The target is a flavin reductase family protein from an unclassified Campylobacter, possibly a single domain of it.

Target sequence: MIREVELAKAYRMVNTGPTCLISAKFDGIENAMSASWVCALDYDKISVVVDSGAFTRSLIEKSGYFAVSIPCVKQANLVMKLGFVSRHQNATKMQDVRLFYQEGFDAPLVSDCIAWLVCKVLTNKQNQSEFDLFIGKIVGAWADVRAFEDGRWKFDECKEELRSLHYVAGGEFYTLGKRINVKI

The site combines a largely hydrophobic helical face with neighbouring strands and loops that offer aromatic rings, exposed backbone and acidic side chains. The binder is a nanobody, numbered sequentially along its chain rather than by an antibody scheme.

Starting binder: QVQLAESGGGLVQAGGSLRLSCAASGRTDDLEVMGWFRQAPGKERDFVAGISWSGSFIYYADSVKGRFTITRDNYKNTLYLQMDSLKPEDTAVYYCKGGKTMTPGSSDYDVWGQGTLVTVSS

Backbone model:
């Protein structure tokens, strides 16, 4: 069950360092790619590295938007596919990837993920050309309430298949361990 | 720097088999994922099969599933593609690709071989 997330709390979705899917649309063309270099930059901003050769990059640059979908354990195969196969080298890459849209947003979201962000690019040509770095302001946020609710991940309370993925290398992922609450 | 060299291409009749090899040399610790792509005359380069370093993650294009088998020998730094039940539409230059995934900001991790021609005659 997908619910809107308060924008002031949305940055928390990426604070745990999950592997993400980055998607965009321009002129009717959609794509998604896997990315591990996604970070909260501020309470309302996300940074992401998108390689200059990535198909998705031109869609981001032309549309001025990117979406961030946070996949879960049952999507590990999809994450590996979207990370290795480029639409430049496989015209049917997206054929079996289900996308959906939220009202008022023209950025595609990847179905069956556990959380989503839509970001408006804050254009900076030097960051983009020198570091492949895109910064976006969060303009929409949603989550599956089984996994994320009230600004908090609930991984202790949901099925293991709904936990986020944390990529290392070579097809290796971790899931997060138990939550620790530090008393003030 | 990593270099990739394909071998094993050739002429084969429909229904036949070939085994392609891709030898990796240099800094092979950057070869997190490897795979095979092919380019038929007049067409775009297309994905055939991929395999992660651990071997836990293997993908095939629908057009080759059940006929082709990708394997990887990390001791020899060699990627293989066993191609069985070959069809004329499998005719292409086959390329080995290696690199990283999850969007590193460097093109240095995407390495391509020179290609090996496979011709399947009817």
């Amino acid at each position: 069950m997908i619910r809107e997330v308060e924008l002031a709390k949305a940055y928390r979705m990426v604070n745990t360092g999950p592997t993400c899917l980055i998607s965009a649309k321009f002129d009717g063309i959609e794509n998604a790619m896997s990315a591990s270099w996604v970070c909260a930059l501020d309470y309302d901003k996300i940074s992401v590295v998108v390689d200059s050769g990535a198909f998705t990059r031109s869609l981001i640059e032309k549309s001025g938007y990117f979406a961030v979908s946070i996949p879960c354990v049952k999507q590990a195969n999809l994450v590996m596919k979207l990370g290795f196969v480029s639409r430049h080298q496989n015209a049917t890459k997206m054929q079996d990837v289900r996308l959906f849209y939220q009202e008022g947003f023209d950025a595609p979201l990847v179905s069956d993920c556990i959380a989503w962000l839509v970001c408006k690019v804050l254009t900076n040509k030097q960051n983009q050309s020198e570091f492949d770095l895109f910064i976006g302001k969060i303009v929409g946020a949603w989550a599956d309430v089984r996994a994320f609710e009230d600004g908090r991940w609930k991984f202790d309370e949901c099925k293991e298949e709904l936990r986020s993925l944390h990529y290392v290398a070579g097809g290796e992922f971790y899931t997060l361990g138990k939550r620790i609450n530090v008393k003030i | 720097q990593v270099q990739l060299a394909e071998s094993g291409g050739g002429l084969v009749q429909a229904g036949g088999s070939l085994r392609l090899s891709c030898a990796a040399s240099g800094r092979t610790d950057d070869l997190e994922v490897m795979g095979w792509f092919r380019q038929a005359p007049g067409k775009e380069r297309d994905f055939v099969a991929g395999i992660s370093w651990s071997g836990s993650f293997i993908y095939y294009a629908d057009s080759v599933k059940g006929r082709f088998t990708i394997t990887r020998d990390n001791y020899k730094n060699t990627l293989y593609l066993q191609m069985d039940s070959l069809k004329p539409e499998d005719t292409a230059v086959y390329y080995c690709k290696g690199g990283k995934t999850m969007t590193p900001g460097s093109s240095d991790y995407d390495v391509w071989g020179q290609g090996t021609l496979v011709t399947v005659s009817s």

All structures and binding outcomes here are computed predictions, not measurements. Each variant is compared with the parent, the best design up to that point.

When you put E to A at position 32 (CDR1) and S to N at position 54 (CDR2) into the binder, predicted affinity falls sharply. In the parent, E32 hydrogen-bonds to target Y167, and S54 to the backbone of target G170. Alanine cannot make such a bond, but the variant has no reliable pose, so the cause stays uncertain. The parent stays.

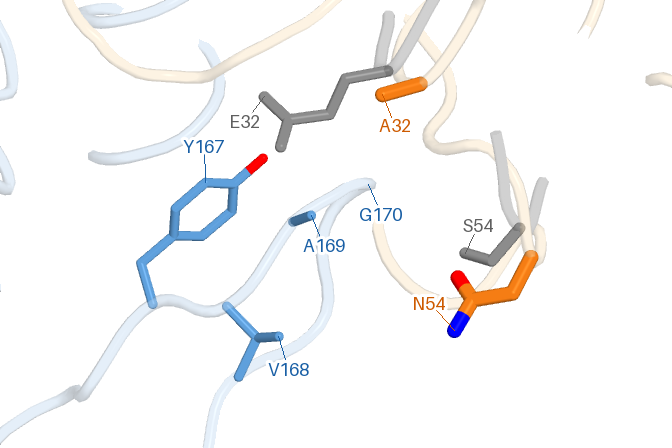
E to A at position 32 and S to N at position 54 near target Y167 and G170, with old side chains gray, new ones orange and target residues blue. Here and below, any dashes link polar atoms that lie close in one sampled model; the discussion ignores those that don't recur across predictions.

The thing to know about P to G at position 104 and G to K at position 105, both in CDR3, is that they greatly strengthen the predicted interaction. P104 packs on target W37, whereas G104 forms a backbone hydrogen bond with target D51. K105 reaches much further than glycine, lying against target W37 and V49 and forming a salt bridge with D132. Flexibility and complementary charge plausibly work together here. This variant becomes the parent.

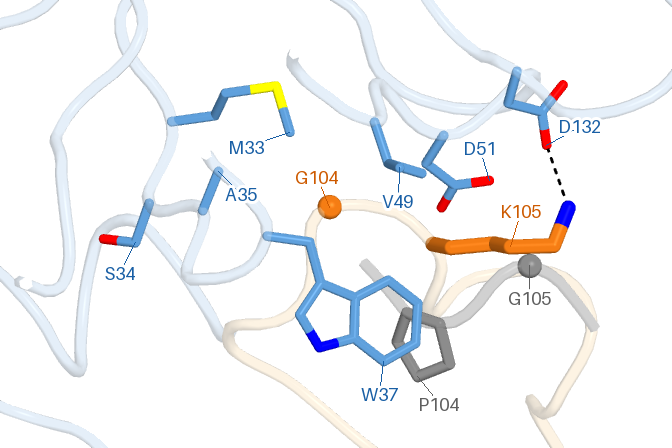
P to G at position 104 and G to K at position 105 near target W37, V49, D51 and D132, with the old binder laid onto the new pose.

As a result of S to P at position 54, F to Y at position 57 (CDR2) and D to Y at position 108 (CDR3), predicted affinity is essentially unchanged. Y108 replaces a negative charge near target D51 and D132 with packing and hydrogen bonds. Y57 hydrogen-bonds to target N77 but leaves K81, and position 54 remains peripheral. The contacts do not explain the lack of gain. The parent is kept.

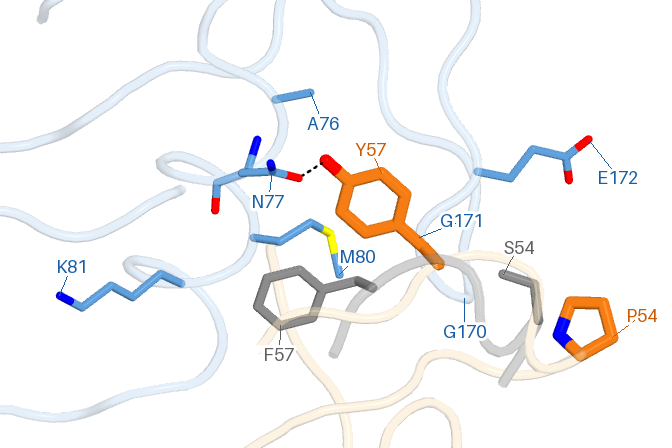
F to Y at position 57 and S to P at position 54 near target N77, M80, K81 and G170.

Applied to the parent, F to Y at position 57, T to D at position 103 and S to G at position 107 disfavor predicted binding. Y57 shifts toward target F173, and D103 still touches target W37. G107 loses serine's hydrogen bonds to target D51. That loss, or another acid near an acidic patch, may be the cost. The edits are dropped.

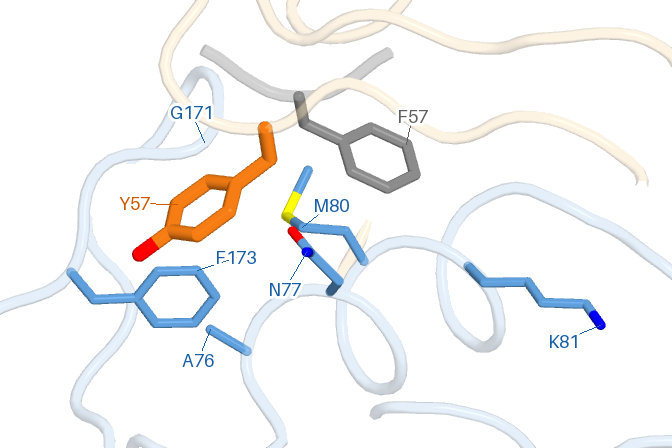
F to Y at position 57 near target A76, M80, G171 and F173.

The flag on K to Q at position 97 and G to W at position 104, both in CDR3, is a predicted affinity loss. Either residue at 97 only grazes target F84. W104 adds packing on target A35, S36, W37 and Y167, but binder M102 loses a hydrogen bond to target S36 and K105 leaves target V49. The large ring may displace its neighbours. The parent stands.

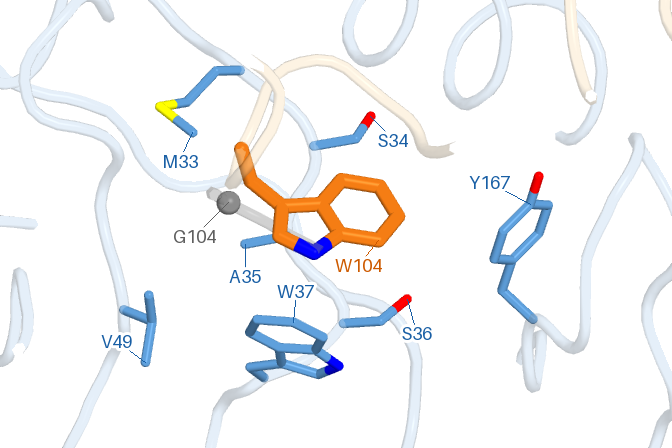
G to W at position 104 near target A35, S36, W37 and Y167.

Changing S to Q at position 54 and M to W at position 102 (CDR3) leaves a much weaker predicted binder. Q54 gains a hydrogen bond to target E172. M102 fills a pocket lined by target S34, V79, M80, Y167 and F173, and of these W102 packs only on Y167. Tryptophan is probably too bulky to enter. Neither edit is kept.

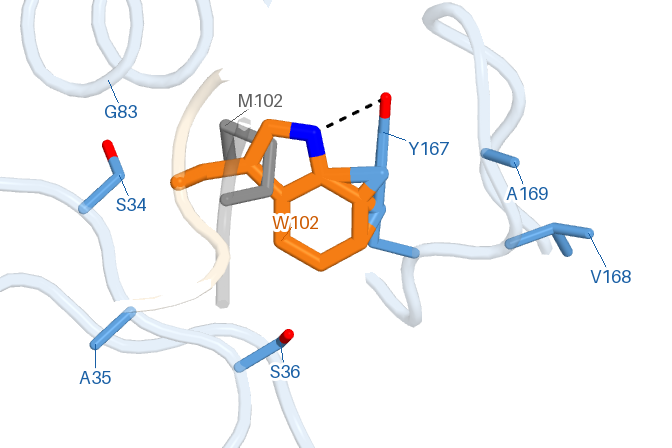
M to W at position 102 near target S34, S36 and Y167.

When you put K to S at position 105 and S to G at position 107 into the binder, predicted affinity falls. S105 still touches target W37 but is too short for V49 and has no charge to pair with D132. G107 keeps only a backbone bond to target D51. Weaker engagement of these acids is a likely reason. The parent stays.

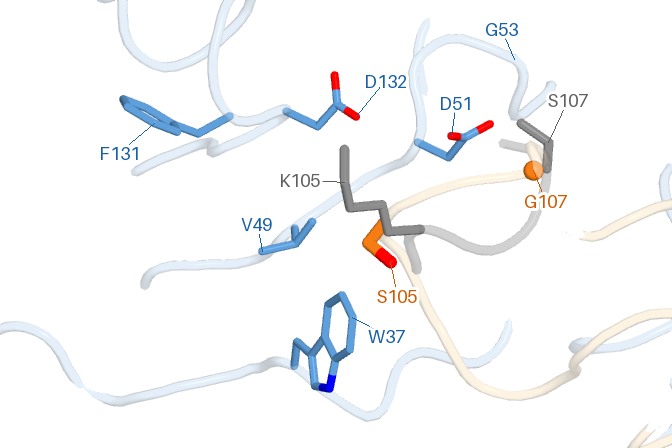
K to S at position 105 and S to G at position 107 near target W37, V49, D51 and D132.

The thing to know about S to H at position 52 (CDR2), S to Q at position 54 and S to L at position 107 is that they greatly weaken the predicted interaction. H52 presses on target M80, G170 and G171, which serine only brushes, while Q54 contributes little. L107 gives up the hydrogen bonds to target D51. Crowding or lost polar contact could be responsible. The parent is kept.

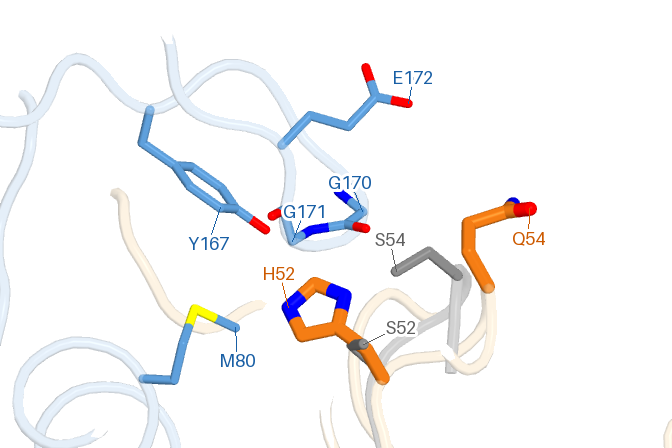
S to H at position 52 and S to Q at position 54 near target M80, G170 and G171.

As a result of E to R at position 32 and V to P at position 33 (CDR1), much predicted affinity is lost. R32 reverses the charge and loses glutamate's hydrogen bond to target Y167. P33 keeps valine's packing on target F84 and adds G170, but its ring may distort the loop. The edits are dropped.

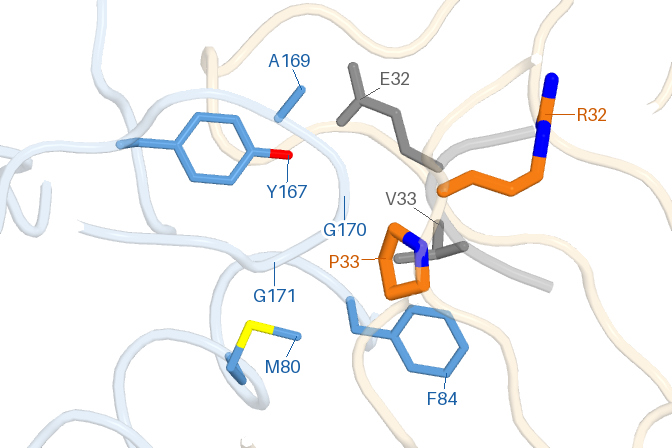
V to P at position 33 and E to R at position 32 near target F84, Y167 and G170.

Applied to the parent, S to L at position 56 (CDR2) and G to F at position 104 strongly disfavor predicted binding. L56 loses serine's faint contact with target G171. F104 packs widely, including on target M33, W37 and V49, yet binder K105 comes off W37. Again, bulk at 104 seems to cost a neighbour its place. The parent stands.

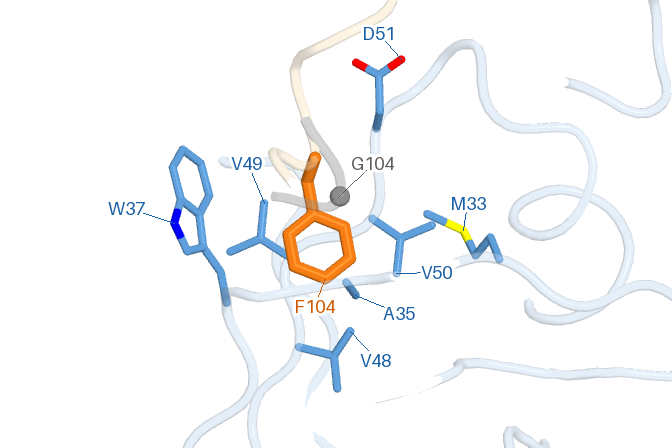
G to F at position 104 near target M33, A35, W37 and V49.

The flag on V to I at position 33 and T to S at position 103 is little or no change in predicted affinity. I33 packs on target F84 as valine does. S103 stays against target W37 and adds backbone bonds with S36 and W37. Both swaps are conservative, and neither is carried forward.

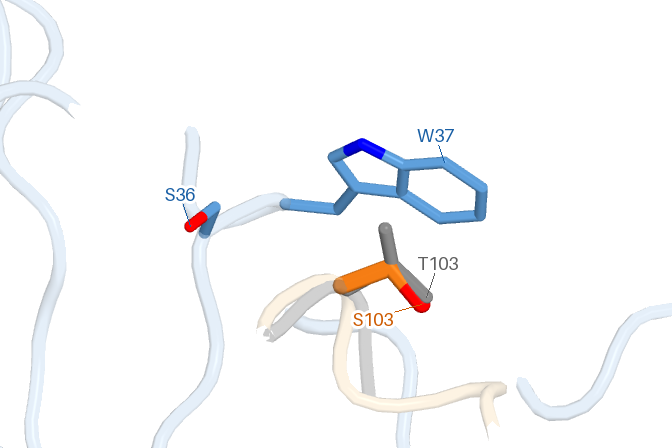
T to S at position 103 near target S36 and W37.

Changing M to L at position 102 and T to N at position 103 leaves a stronger predicted binder. L102 loses target S34 but holds V79, M80, Y167 and F173, with a less flexible side chain that may suit the pocket. N103 keeps target W37 and adds Y167 packing and backbone bonds with S36 and W37. Serine makes those bonds too without a gain, so they are unlikely to be the whole explanation. This variant becomes the parent.

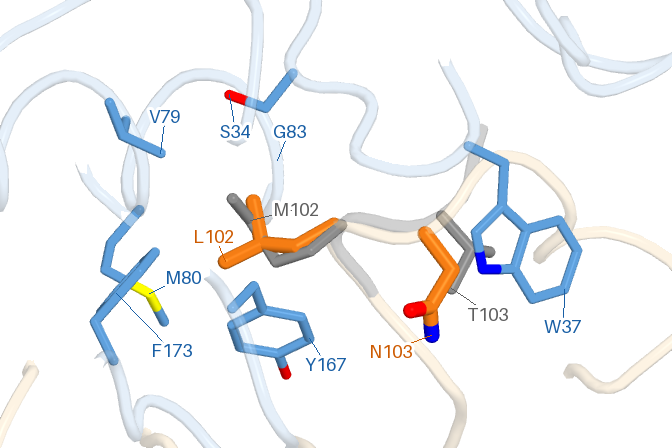
M to L at position 102 and T to N at position 103 near target W37, V79, M80, Y167 and F173.

When you put I to N at position 51 (CDR2) and F to L at position 57 into the binder, predicted affinity falls. N51 loses isoleucine's light touch on target F84. F57 spans target N77, M80 and G171, whereas L57 reaches only M80, suggesting that a ring covers this surface better. The parent stays.

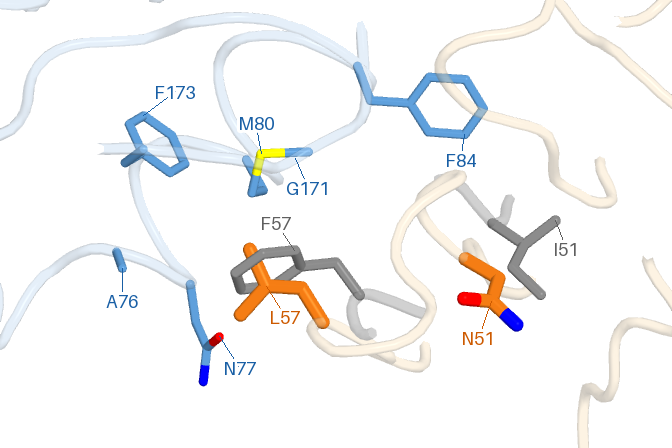
F to L at position 57 and I to N at position 51 near target N77, M80, F84 and G171.

The thing to know about K to L at position 100, T to G at position 101 and S to R at position 106, all in CDR3, is that they greatly weaken the predicted interaction. L100 only brushes target F84, and R106 adds packing on target D51 without a salt bridge. G101 loses threonine's hydrogen bond to the backbone of target G83 and may loosen the loop. The edits are dropped.

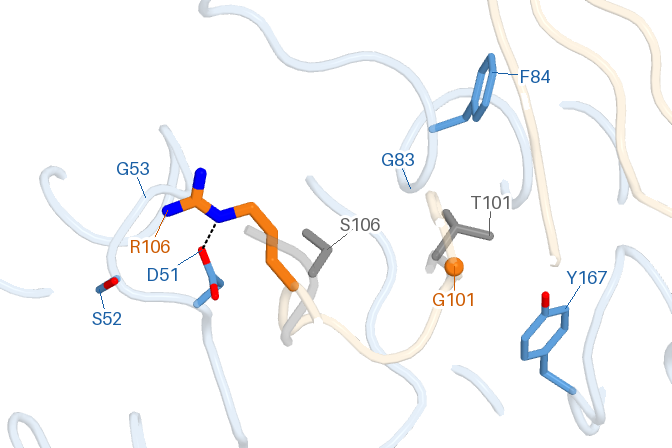
T to G at position 101 and S to R at position 106 near target D51, G83 and Y167.

As a result of V to N at position 33, K to L at position 100 and S to R at position 106, predicted affinity is gained. N33 keeps target F84 and adds a hydrogen bond to the G170 backbone. L100 packs on target F84, where lysine has no lasting contact. R106 extends serine's backbone bond to target D51 with a salt bridge and a hydrogen bond to S52. The previous variant shares two of these edits, so the difference lies in gaining N33, keeping T101, or both, although T101's bond to target G83 disappears here too. This variant becomes the parent.

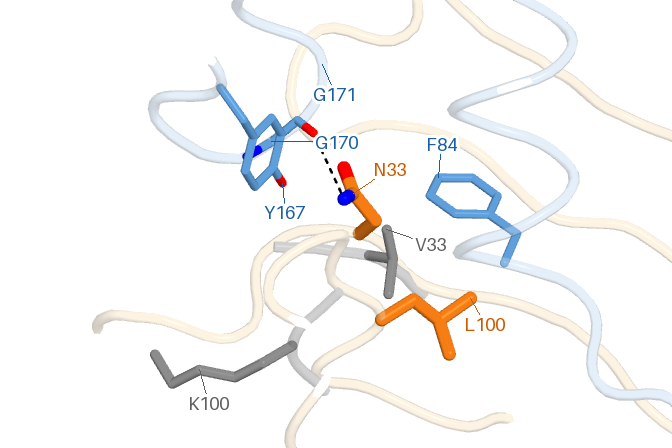
V to N at position 33 and K to L at position 100 near target F84 and G170.

Applied to the parent, N to L at position 33 and G to S at position 104 strongly disfavor predicted binding. L33 adds target M80 but cannot hydrogen-bond to G170. S104 gains bonds to the target backbone at S36, W37 and V49, while binder L102 loses target S34 and V79. Even a small side chain at 104 may unseat the loop. The parent stands.

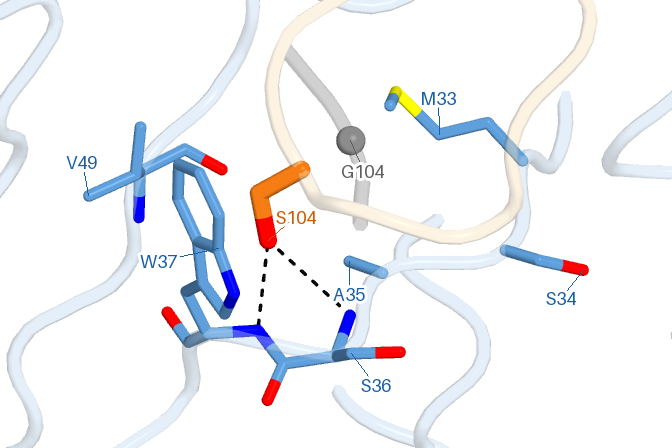
G to S at position 104 near target S36, W37 and V49.

That parent is the best design overall and is predicted to bind far better than the start. It carries the edits N33, L100, L102, N103, G104, K105 and R106.

Final binder: QVQLAESGGGLVQAGGSLRLSCAASGRTDDLENMGWFRQAPGKERDFVAGISWSGSFIYYADSVKGRFTITRDNYKNTLYLQMDSLKPEDTAVYYCKGGLTLNGKRSDYDVWGQGTLVTVSS

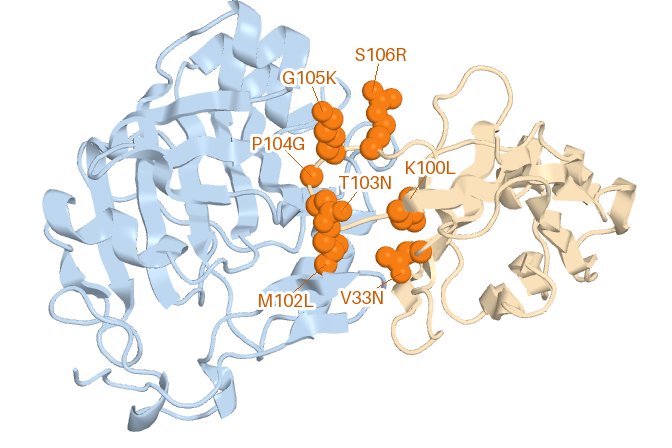
The whole final complex, with the target pale blue, the binder pale orange and side chains that differ from the start as orange spheres.

The predictions favor an interface carried mainly by CDR3, though edits always come in groups and individual roles are inferred. They favor a medium aliphatic side chain at binder position 102, in the pocket of target V79, M80, Y167 and F173, and a small neutral polar one at 103 beside target W37. Glycine suits 104, and long positive side chains at 105 and 106 pair with target D132 and D51. On the helical face, they favor leucine at 100 against target F84 and an aromatic ring at 57 over M80. Binder E32 and N33 hydrogen-bond to the backbone of target G170, while framework F37 and F47 rest on target Q89.

The predictions argue against tryptophan at 102, glycine at 101, replacing E32 or S107, and every side chain tried at 104, where extra contacts repeatedly come at a neighbour's expense.